# Engineering a nanobody against HypA

An arginine projects from a helix near the amino terminus of hydrogenase maturation factor HypA from Streptosporangiales, offering a charged tip for pairing and a long stem for packing. A nanobody directed at this helix and a nearby strand was mutated by a script, with the best design so far serving as the parent sequence. All structures and binding effects described here were computed, not measured.

Target sequence: MHELGIAGAVLRAVERRAAGRRVRRARVRAGALLHISGPALNQAFVSVSDGTVADGAHLDVVIEPARLGCRSCGRTTTSDRMLAICPGCGGTHIDLQSGDGLVLESVQFVEAERKVENEPST

Starting nanobody: DVQLQESGGGSVQAGGSLTLSCTASGLVYIIYEMGWYRQAPGKERELIATIDKDGTINYKDSVQGRFIITRDNTGDNTKSTVTLQMNRLKPEDTAVYYCNTITEPDVRITWGQGTRVTVSS

The two are predicted to dock like this:
Amino acid sequence: MHELGIAGAVLRAVERRAAGRRVRRARVRAGALLHISGPALNQAFVSVSDGTVADGAHLDVVIEPARLGCRSCGRTTTSDRMLAICPGCGGTHIDLQSGDGLVLESVQFVEAERKVENEPST
Amino acid sequence: DVQLQESGGGSVQAGGSLTLSCTASGLVYIIYEMGWYRQAPGKERELIATIDKDGTINYKDSVQGRFIITRDNTGDNTKSTVTLQMNRLKPEDTAVYYCNTITEPDVRITWGQGTRVTVSS
């Protein structure tokens, strides 16, 4: 709900992935049902990462619509909000498949100064 | 995806106890860390306790000594239950409490819908 709490969880995950390496950038895919602002989450991340291996790192935030599954007709629908009724069949048994969480997609580390950097992704 | 089911909230008088429970199912994912956040009226949501699959626990200072987080080791770590035993409750513990998970190897972070705890004077 609040970006600071979410940023803290992201930081813990980033730190675990980093295993002591300095972090330059991280990318997250955040579900729309979290109702967060990408810029606000980045600002919160900068705040909580102060003094950590992610100090000064940029957090790229991609907001994705929720995915909803209908148990009655089996269709999948994307939406920016939770739906009570399947838009395809009118059924009322809607499962949330994704959209209430966040995925850490990638972490990019600060490279050694003398190395050739061809494809900085990890 | 991870599914969370929270329970155990309610009202209690100051000095009382409540136990919160959260069951997480990750299907194909390992549930690495589980934790609890809370959000009091007019305040920002704060992390109060975490426990990972190896048993490492962290508490926020304001709840240390009063709250106990425990985690049930289920099967292949794709289903886990975390419990928060809250003792010596104070009115300032009044909040909505949210369960939280972080998975492996694909890092997915999920929060529950929240359960309300009210502590009256």

Numbering runs sequentially along each chain, without an antibody scheme, and residues belong to the nanobody unless marked as the target's. Initially, Glu33 formed a salt bridge with target Arg12, while Val107 and Ile109 in CDR3 made backbone hydrogen bonds with target Leu104 and Leu102, respectively.

## Thr50→Tyr + Asp106→Pro

Thr50 in CDR2 only grazed target Arg12, and Asp106 in CDR3 had no lasting contact. With these mutations, the binder was expected to bind far more tightly, and the variant became the parent sequence.

Tyr50 lay against target Arg12, and Pro106 against target Val103. An aromatic ring suits arginine's flat, charged end, while proline offers a nonpolar surface and may stiffen the loop. Either or both could explain the gain.

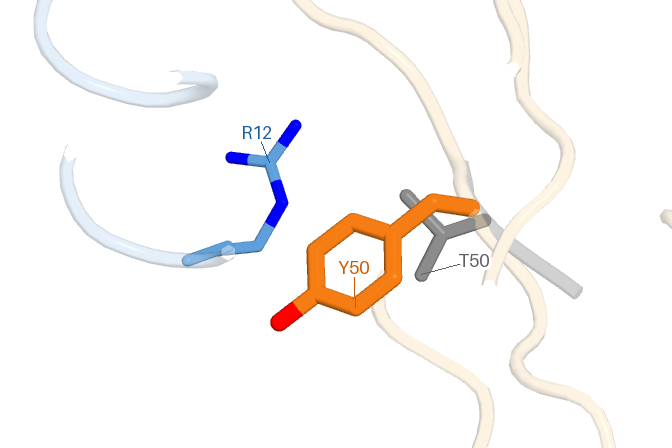
Thr50→Tyr beside target Arg12, with the old side chain gray, the new one orange and the target blue. Throughout, dashed lines are the polar contacts of just the one model drawn; the text counts only contacts that most of the models share.

## Tyr50→Gln + Pro106→Arg + Val107→Glu + Ile109→Thr

Tyr50 touched target Arg12, while Pro106, Val107 and Ile109 lined the target strand. The variant was predicted to associate far less readily than the parent sequence and was discarded. No reliable binding geometry emerged, plausibly because polar side chains suited the nonpolar strand poorly.

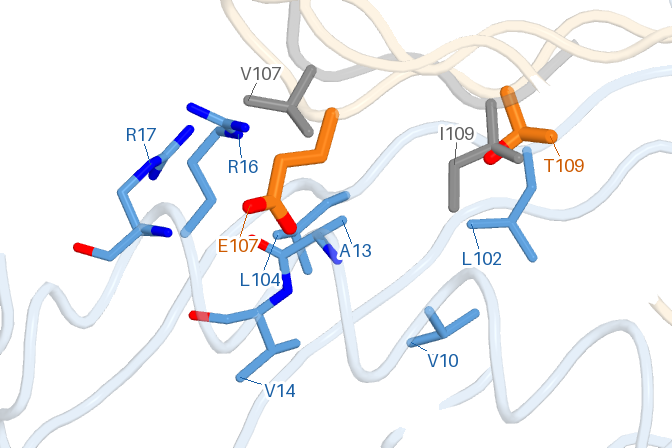
Val107→Glu + Ile109→Thr on the parent's pose, near target Val10, Ala13, Leu102 and Leu104.

## Tyr32→Val + Glu33→Tyr + Tyr50→Phe + Asp52→Ser

In CDR1, Tyr32 rested on target Arg16 and Glu33 paired with target Arg12, which Tyr50 also touched. Asp52 had no steady partner. Predicted binding after these mutations was greatly reduced, and the parent was kept. The complex could not be modelled with confidence, but losing the salt-bridging carboxylate may have contributed.

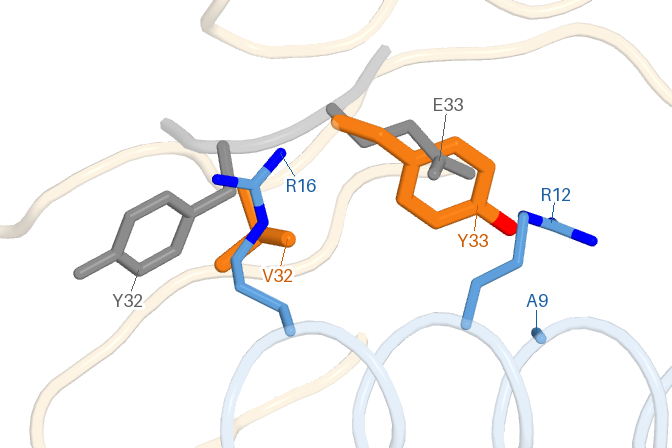
Tyr32→Val + Glu33→Tyr on the parent's pose, near target Arg12 and Arg16.

## Tyr32→Gly + Ile109→Trp

Tyr32 contacted target Arg16, and Ile109 nestled among target Ala9, Val10 and Leu102. Here the mutations lowered computed binding sharply and were dropped. The nanobody's placement became uncertain. Tryptophan may have been too bulky for its niche, and glycine left no side chain to meet the arginine.

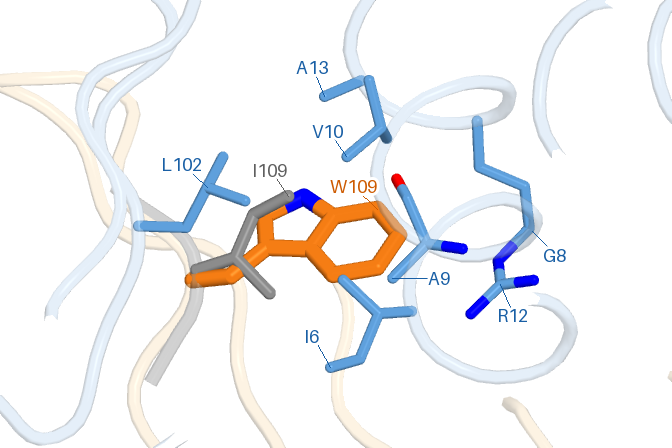
Ile109→Trp on the parent's pose, near target Ala9, Val10 and Leu102.

## Glu33→Asn + Tyr50→Thr + Asn58→Arg + Val107→Ile

Glu33 and Tyr50 held target Arg12, Val107 met target Leu104, and Asn58 in CDR2 made no regular contact. The variant was expected to bind far less tightly and was set aside. It had no dependable pose, perhaps because both the acid and the ring beside the arginine were gone.

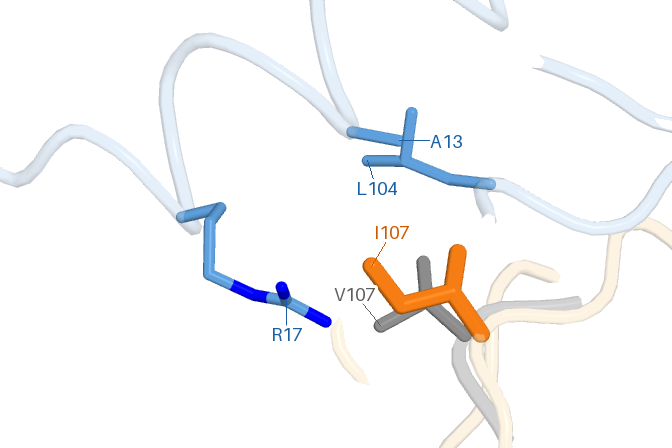
Val107→Ile on the parent's pose, near target Ala13, Arg17 and Leu104.

## Ile30→Arg + Thr110→Val

Neither Ile30 in CDR1 nor Thr110 in CDR3 touched the target consistently. The variant was predicted to associate much less readily, so the parent sequence stood. The new residues made no steady contacts either, leaving the loss unexplained.

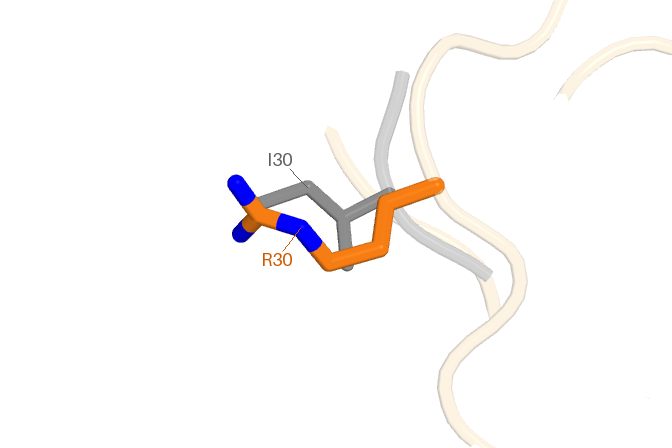
Ile30→Arg, with no target residue close enough to be drawn.

## Thr103→Ser + Val107→Ile + Arg108→Gln + Thr110→Val

Within CDR3, Val107 lay against target Leu104 and Arg108 against target Val103, while neither threonine had a stable partner. Predicted binding after these mutations improved, and the variant became the parent sequence.

Ile107 kept the packing and backbone hydrogen bond with target Leu104 and also reached target Ala13 and Arg17. Gln108 still touched target Val103, whereas Ser103 and Val110 made no steady contact. Isoleucine's extra carbon may have filled space between helix and strand, although its effect was not isolated.

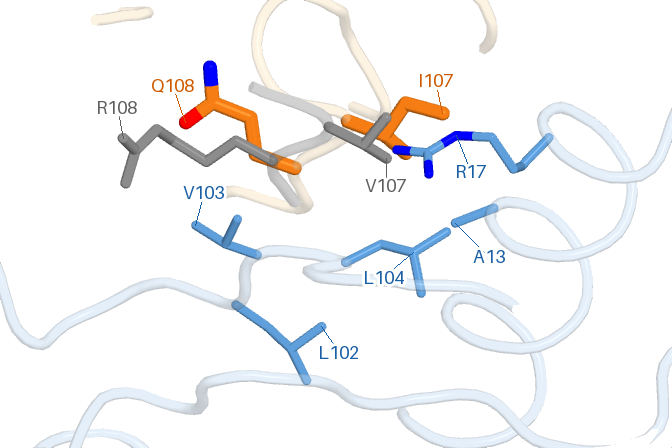
Val107→Ile + Arg108→Gln near target Ala13, Arg17, Val103 and Leu104.

## Glu33→Lys + Tyr50→Trp + Ile102→Met + Pro106→Tyr

Glu33 and Tyr50 engaged target Arg12, Ile102 in CDR3 covered target Ala9 and Ala13, and Pro106 met target Val103. Here the mutations lowered modelled binding greatly and were not kept. No convincing complex formed in the model. Lysine in place of the arginine's acidic partner may have turned attraction into repulsion.

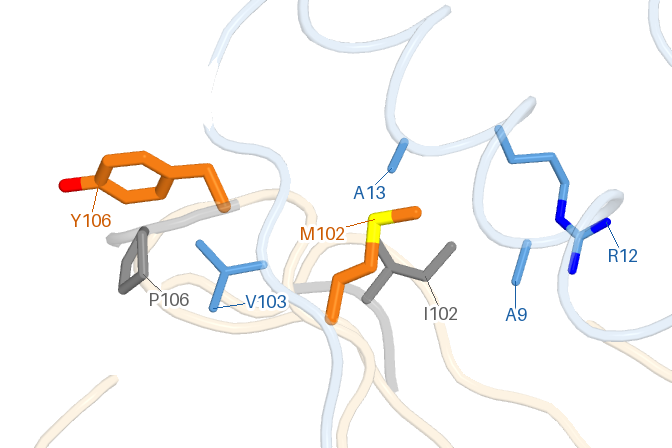
Ile102→Met + Pro106→Tyr on the parent's pose, near target Ala9, Ala13 and Val103.

## Tyr50→Ala + Lys53→Tyr

In CDR2, Tyr50 leaned on target Arg12, and Lys53 sat near the like charge of target Arg16. With these mutations, the binder was expected to bind far less tightly, and the parent was retained.

Neither new residue held a contact. Ile107 also lost target Ala13, and Gln108 lost target Val103. Removing the ring at position 50 may have outweighed any relief from charge repulsion.

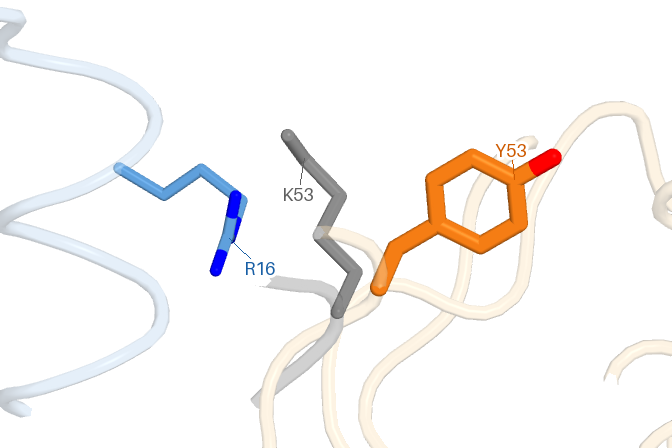
Lys53→Tyr near target Arg16.

## Tyr50→Thr + Asn58→Lys + Pro106→Asp + Gln108→Arg

Tyr50 touched target Arg12, Pro106 and Gln108 shared target Val103, and Asn58 had no steady partner. The variant was predicted to associate far less readily and was discarded. Its binding geometry was unresolved. Restoring Thr50 and Asp106 undid the earliest gain, which probably accounted for some of the loss.

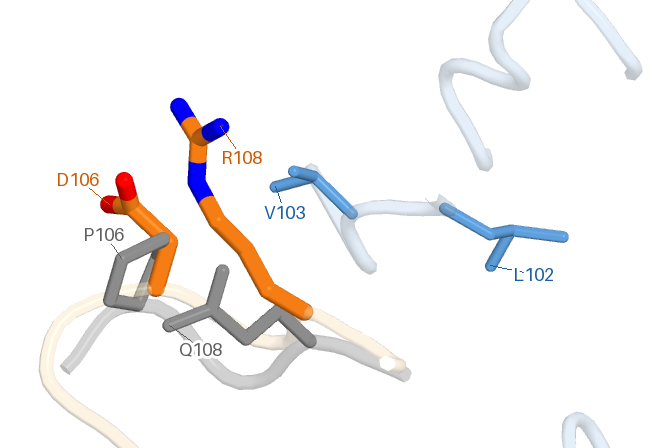
Pro106→Asp + Gln108→Arg on the parent's pose, near target Leu102 and Val103.

## Tyr32→Asp + Tyr50→Met + Pro106→Gly + Ile107→Lys

The tyrosines rested on target Arg16 and Arg12, Pro106 met target Val103, and Ile107 spanned helix and strand. Computed binding after these mutations fell steeply, and the parent stayed. No trustworthy pose was found. Lys107 may have been repelled by target Arg17, and glycine may have loosened the loop.

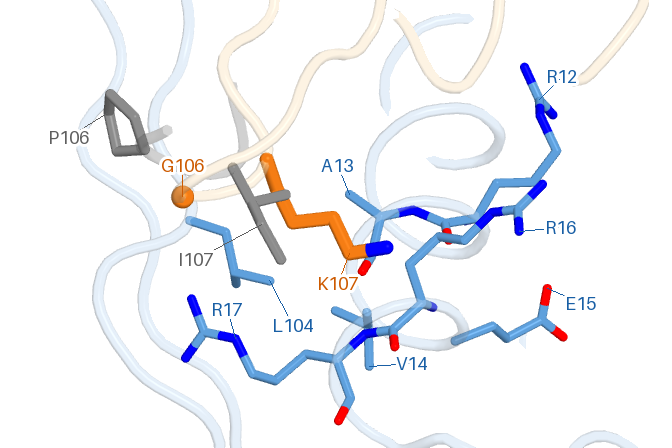
Pro106→Gly + Ile107→Lys on the parent's pose, near target Ala13, Arg17 and Leu104.

## Tyr32→Gly + Tyr50→Arg + Ile107→Leu + Ile109→Phe

The tyrosines contacted target Arg16 and Arg12, and both isoleucines fitted between the target's helix and strand. Here the mutations lowered predicted binding severely and were rejected. The nanobody could not be placed reliably. Possible causes included a positive charge facing target Arg12 and crowding by Phe109.

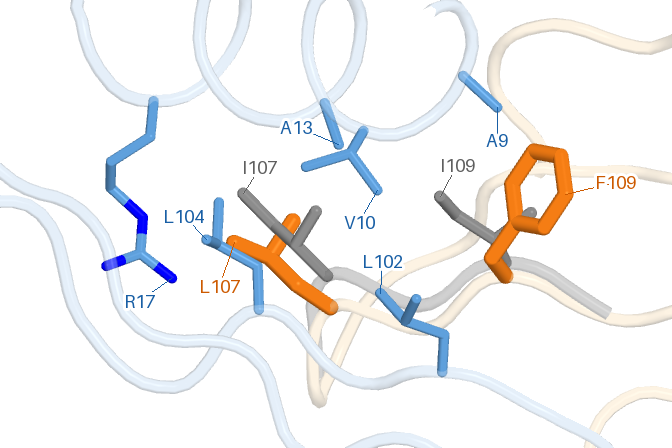
Ile107→Leu + Ile109→Phe on the parent's pose, near target Val10, Ala13, Leu102 and Leu104.

## Ile102→Tyr + Gln108→Arg

Ile102 covered target Ala9 and Ala13, and Gln108 touched target Val103. With these mutations, the binder was expected to bind much less tightly, and neither was carried forward.

Tyr102 touched target Ala13 and Arg16 but left target Ala9, while Arg108 kept target Val103. Ile107 lost target Ala13, and Lys53 no longer lay near target Arg16. Alanines allow a close approach to a helix, and the larger ring may have disturbed that fit.

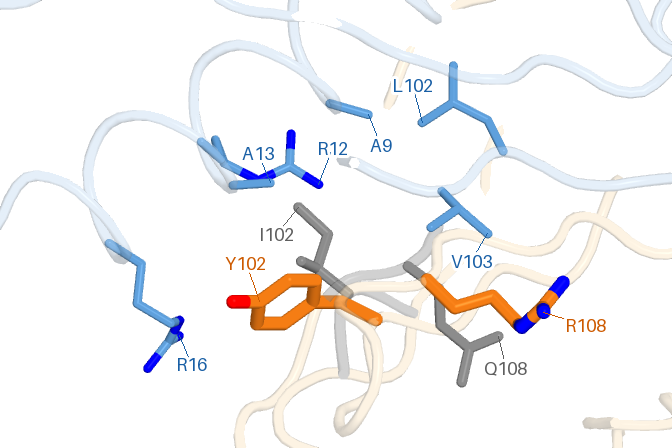
Ile102→Tyr + Gln108→Arg near target Ala9, Ala13, Arg16 and Val103.

## Tyr50→Thr + Pro106→Asp + Gln108→Arg + Val110→Thr

Tyr50 met target Arg12, Pro106 and Gln108 met target Val103, and Val110 had no lasting contact. The variant was predicted to associate far less readily than the parent sequence, which was kept. Its pose was uncertain. Every mutation restored a starting residue, suggesting that Ser103 and Ile107 could not compensate for the reversions.

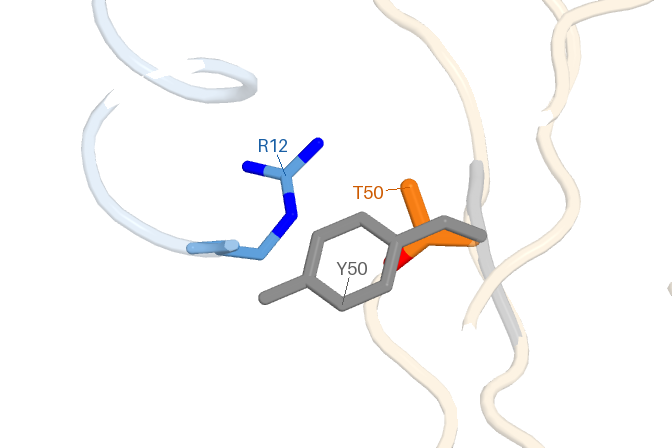
Tyr50→Thr on the parent's pose, beside target Arg12.

## Lys53→Arg + Ile102→Tyr

Lys53 lay near target Arg16, and Ile102 sat over target Ala9 and Ala13. Modelled binding after these mutations was greatly reduced, and the variant was dropped. No well-defined complex emerged. Arginine preserved the positive charge at position 53, while tyrosine may again have crowded the helix.

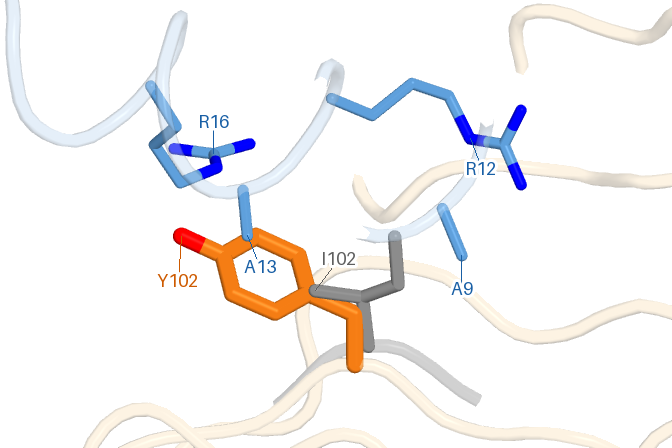
Ile102→Tyr near target Ala9, Arg12, Ala13 and Arg16.

## Tyr32→Lys + Tyr50→His + Ile102→Val + Pro106→Val

Tyr32, Tyr50 and Ile102 lined the target helix, and Pro106 touched target Val103. Here the mutations lowered predicted binding sharply, leaving the parent in place. The model settled on no reliable arrangement. Lys32 may have repelled target Arg16, and the smaller residues at 50 and 102 may have covered less of the helix.

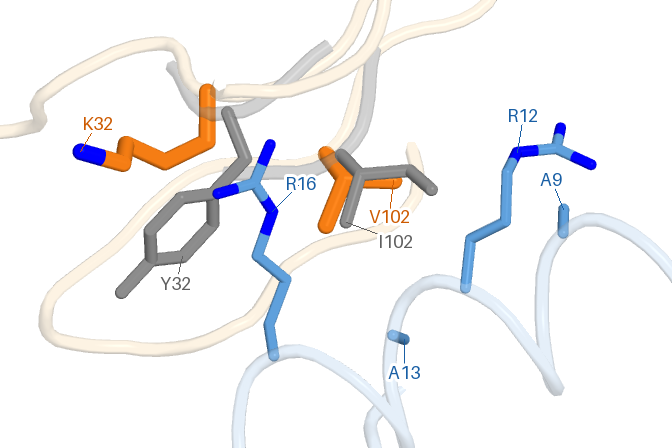
Tyr32→Lys + Ile102→Val on the parent's pose, near target Ala9, Ala13 and Arg16.

## Lys53→Arg + Ile102→Thr + Pro106→Ala + Ile107→Leu

Lys53 neighbored target Arg16, Ile102 and Ile107 shared target Ala13, and Pro106 rested on target Val103. The variant was expected to bind far less tightly and was set aside. Without a dependable pose, poorer nonpolar packing by the reshaped CDR3 remained only a plausible explanation.

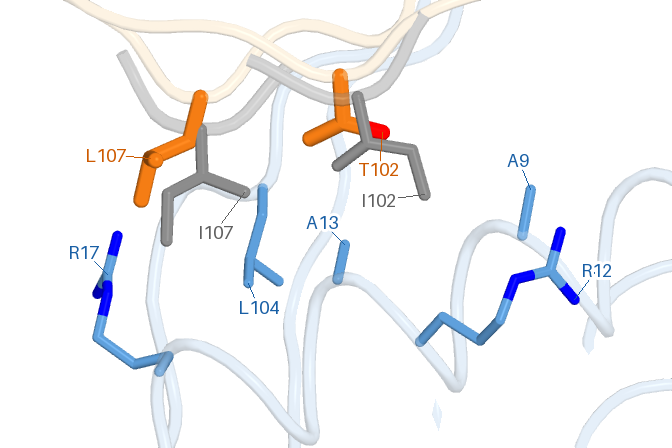
Ile102→Thr + Ile107→Leu on the parent's pose, near target Ala9, Ala13, Arg17 and Leu104.

## Thr56→Ile + Ile102→Tyr

Thr56 in CDR2 had no steady contact, and Ile102 covered target Ala9 and Ala13. The variant was predicted to associate much less readily and was discarded. Its placement was doubtful. The recurring losses with Tyr102 suggested that the ring fitted poorly, although it was never tested alone.

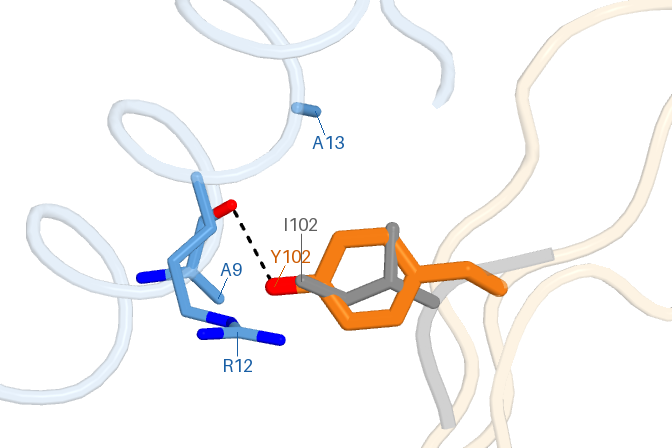
Ile102→Tyr near target Ala9, Arg12 and Ala13.

## The resulting design

The best design carried Thr50→Tyr + Thr103→Ser + Asp106→Pro + Val107→Ile + Arg108→Gln + Thr110→Val. It was predicted to bind far better than the starting nanobody, with a confidently modelled interface.

Final sequence: DVQLQESGGGSVQAGGSLTLSCTASGLVYIIYEMGWYRQAPGKERELIAYIDKDGTINYKDSVQGRFIITRDNTGDNTKSTVTLQMNRLKPEDTAVYYCNTISEPPIQIVWGQGTRVTVSS

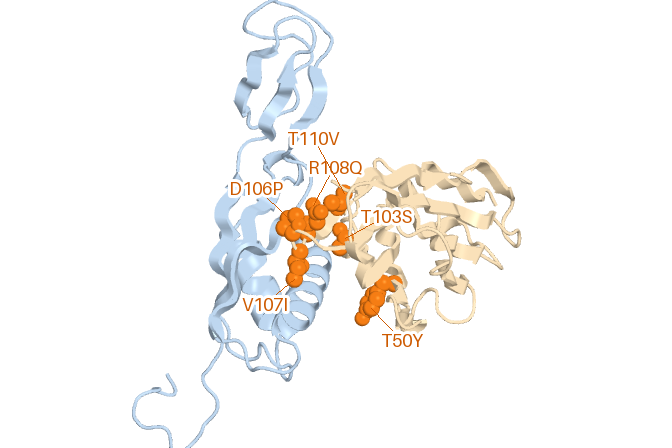
The whole final complex, with the target pale blue, the nanobody pale orange and side chains that differ from the start as orange spheres.

## What HypA asked of a binder

Around the target's arginines, the predictions favored an acid paired with a tyrosine: Glu33 and Tyr50 at target Arg12, and Asp52 and Tyr32 at target Arg16. In the final model, each acid formed a salt bridge and each ring supplied packing.

Across the nonpolar surface, they favored medium-sized aliphatic side chains. Ile102 covered target Ala9 and Ala13, while Ile107 and Ile109 packed between helix and strand and hydrogen-bonded to the strand's backbone. Pro106 and Gln108 lay against target Val103. Framework residues, never varied, completed the interface: Tyr37 hydrogen-bonded to the backbone of target Gly5, Glu44 did so with target Met1 and His2, and Trp111 rested on target Ile6 and Leu34.

The predictions disfavored variants that replaced Tyr32, Glu33 or Tyr50, put aromatic bulk at 102 or 109, or placed charge at 106 or 107. Because every variant combined mutations, these preferences for individual positions remained inferences.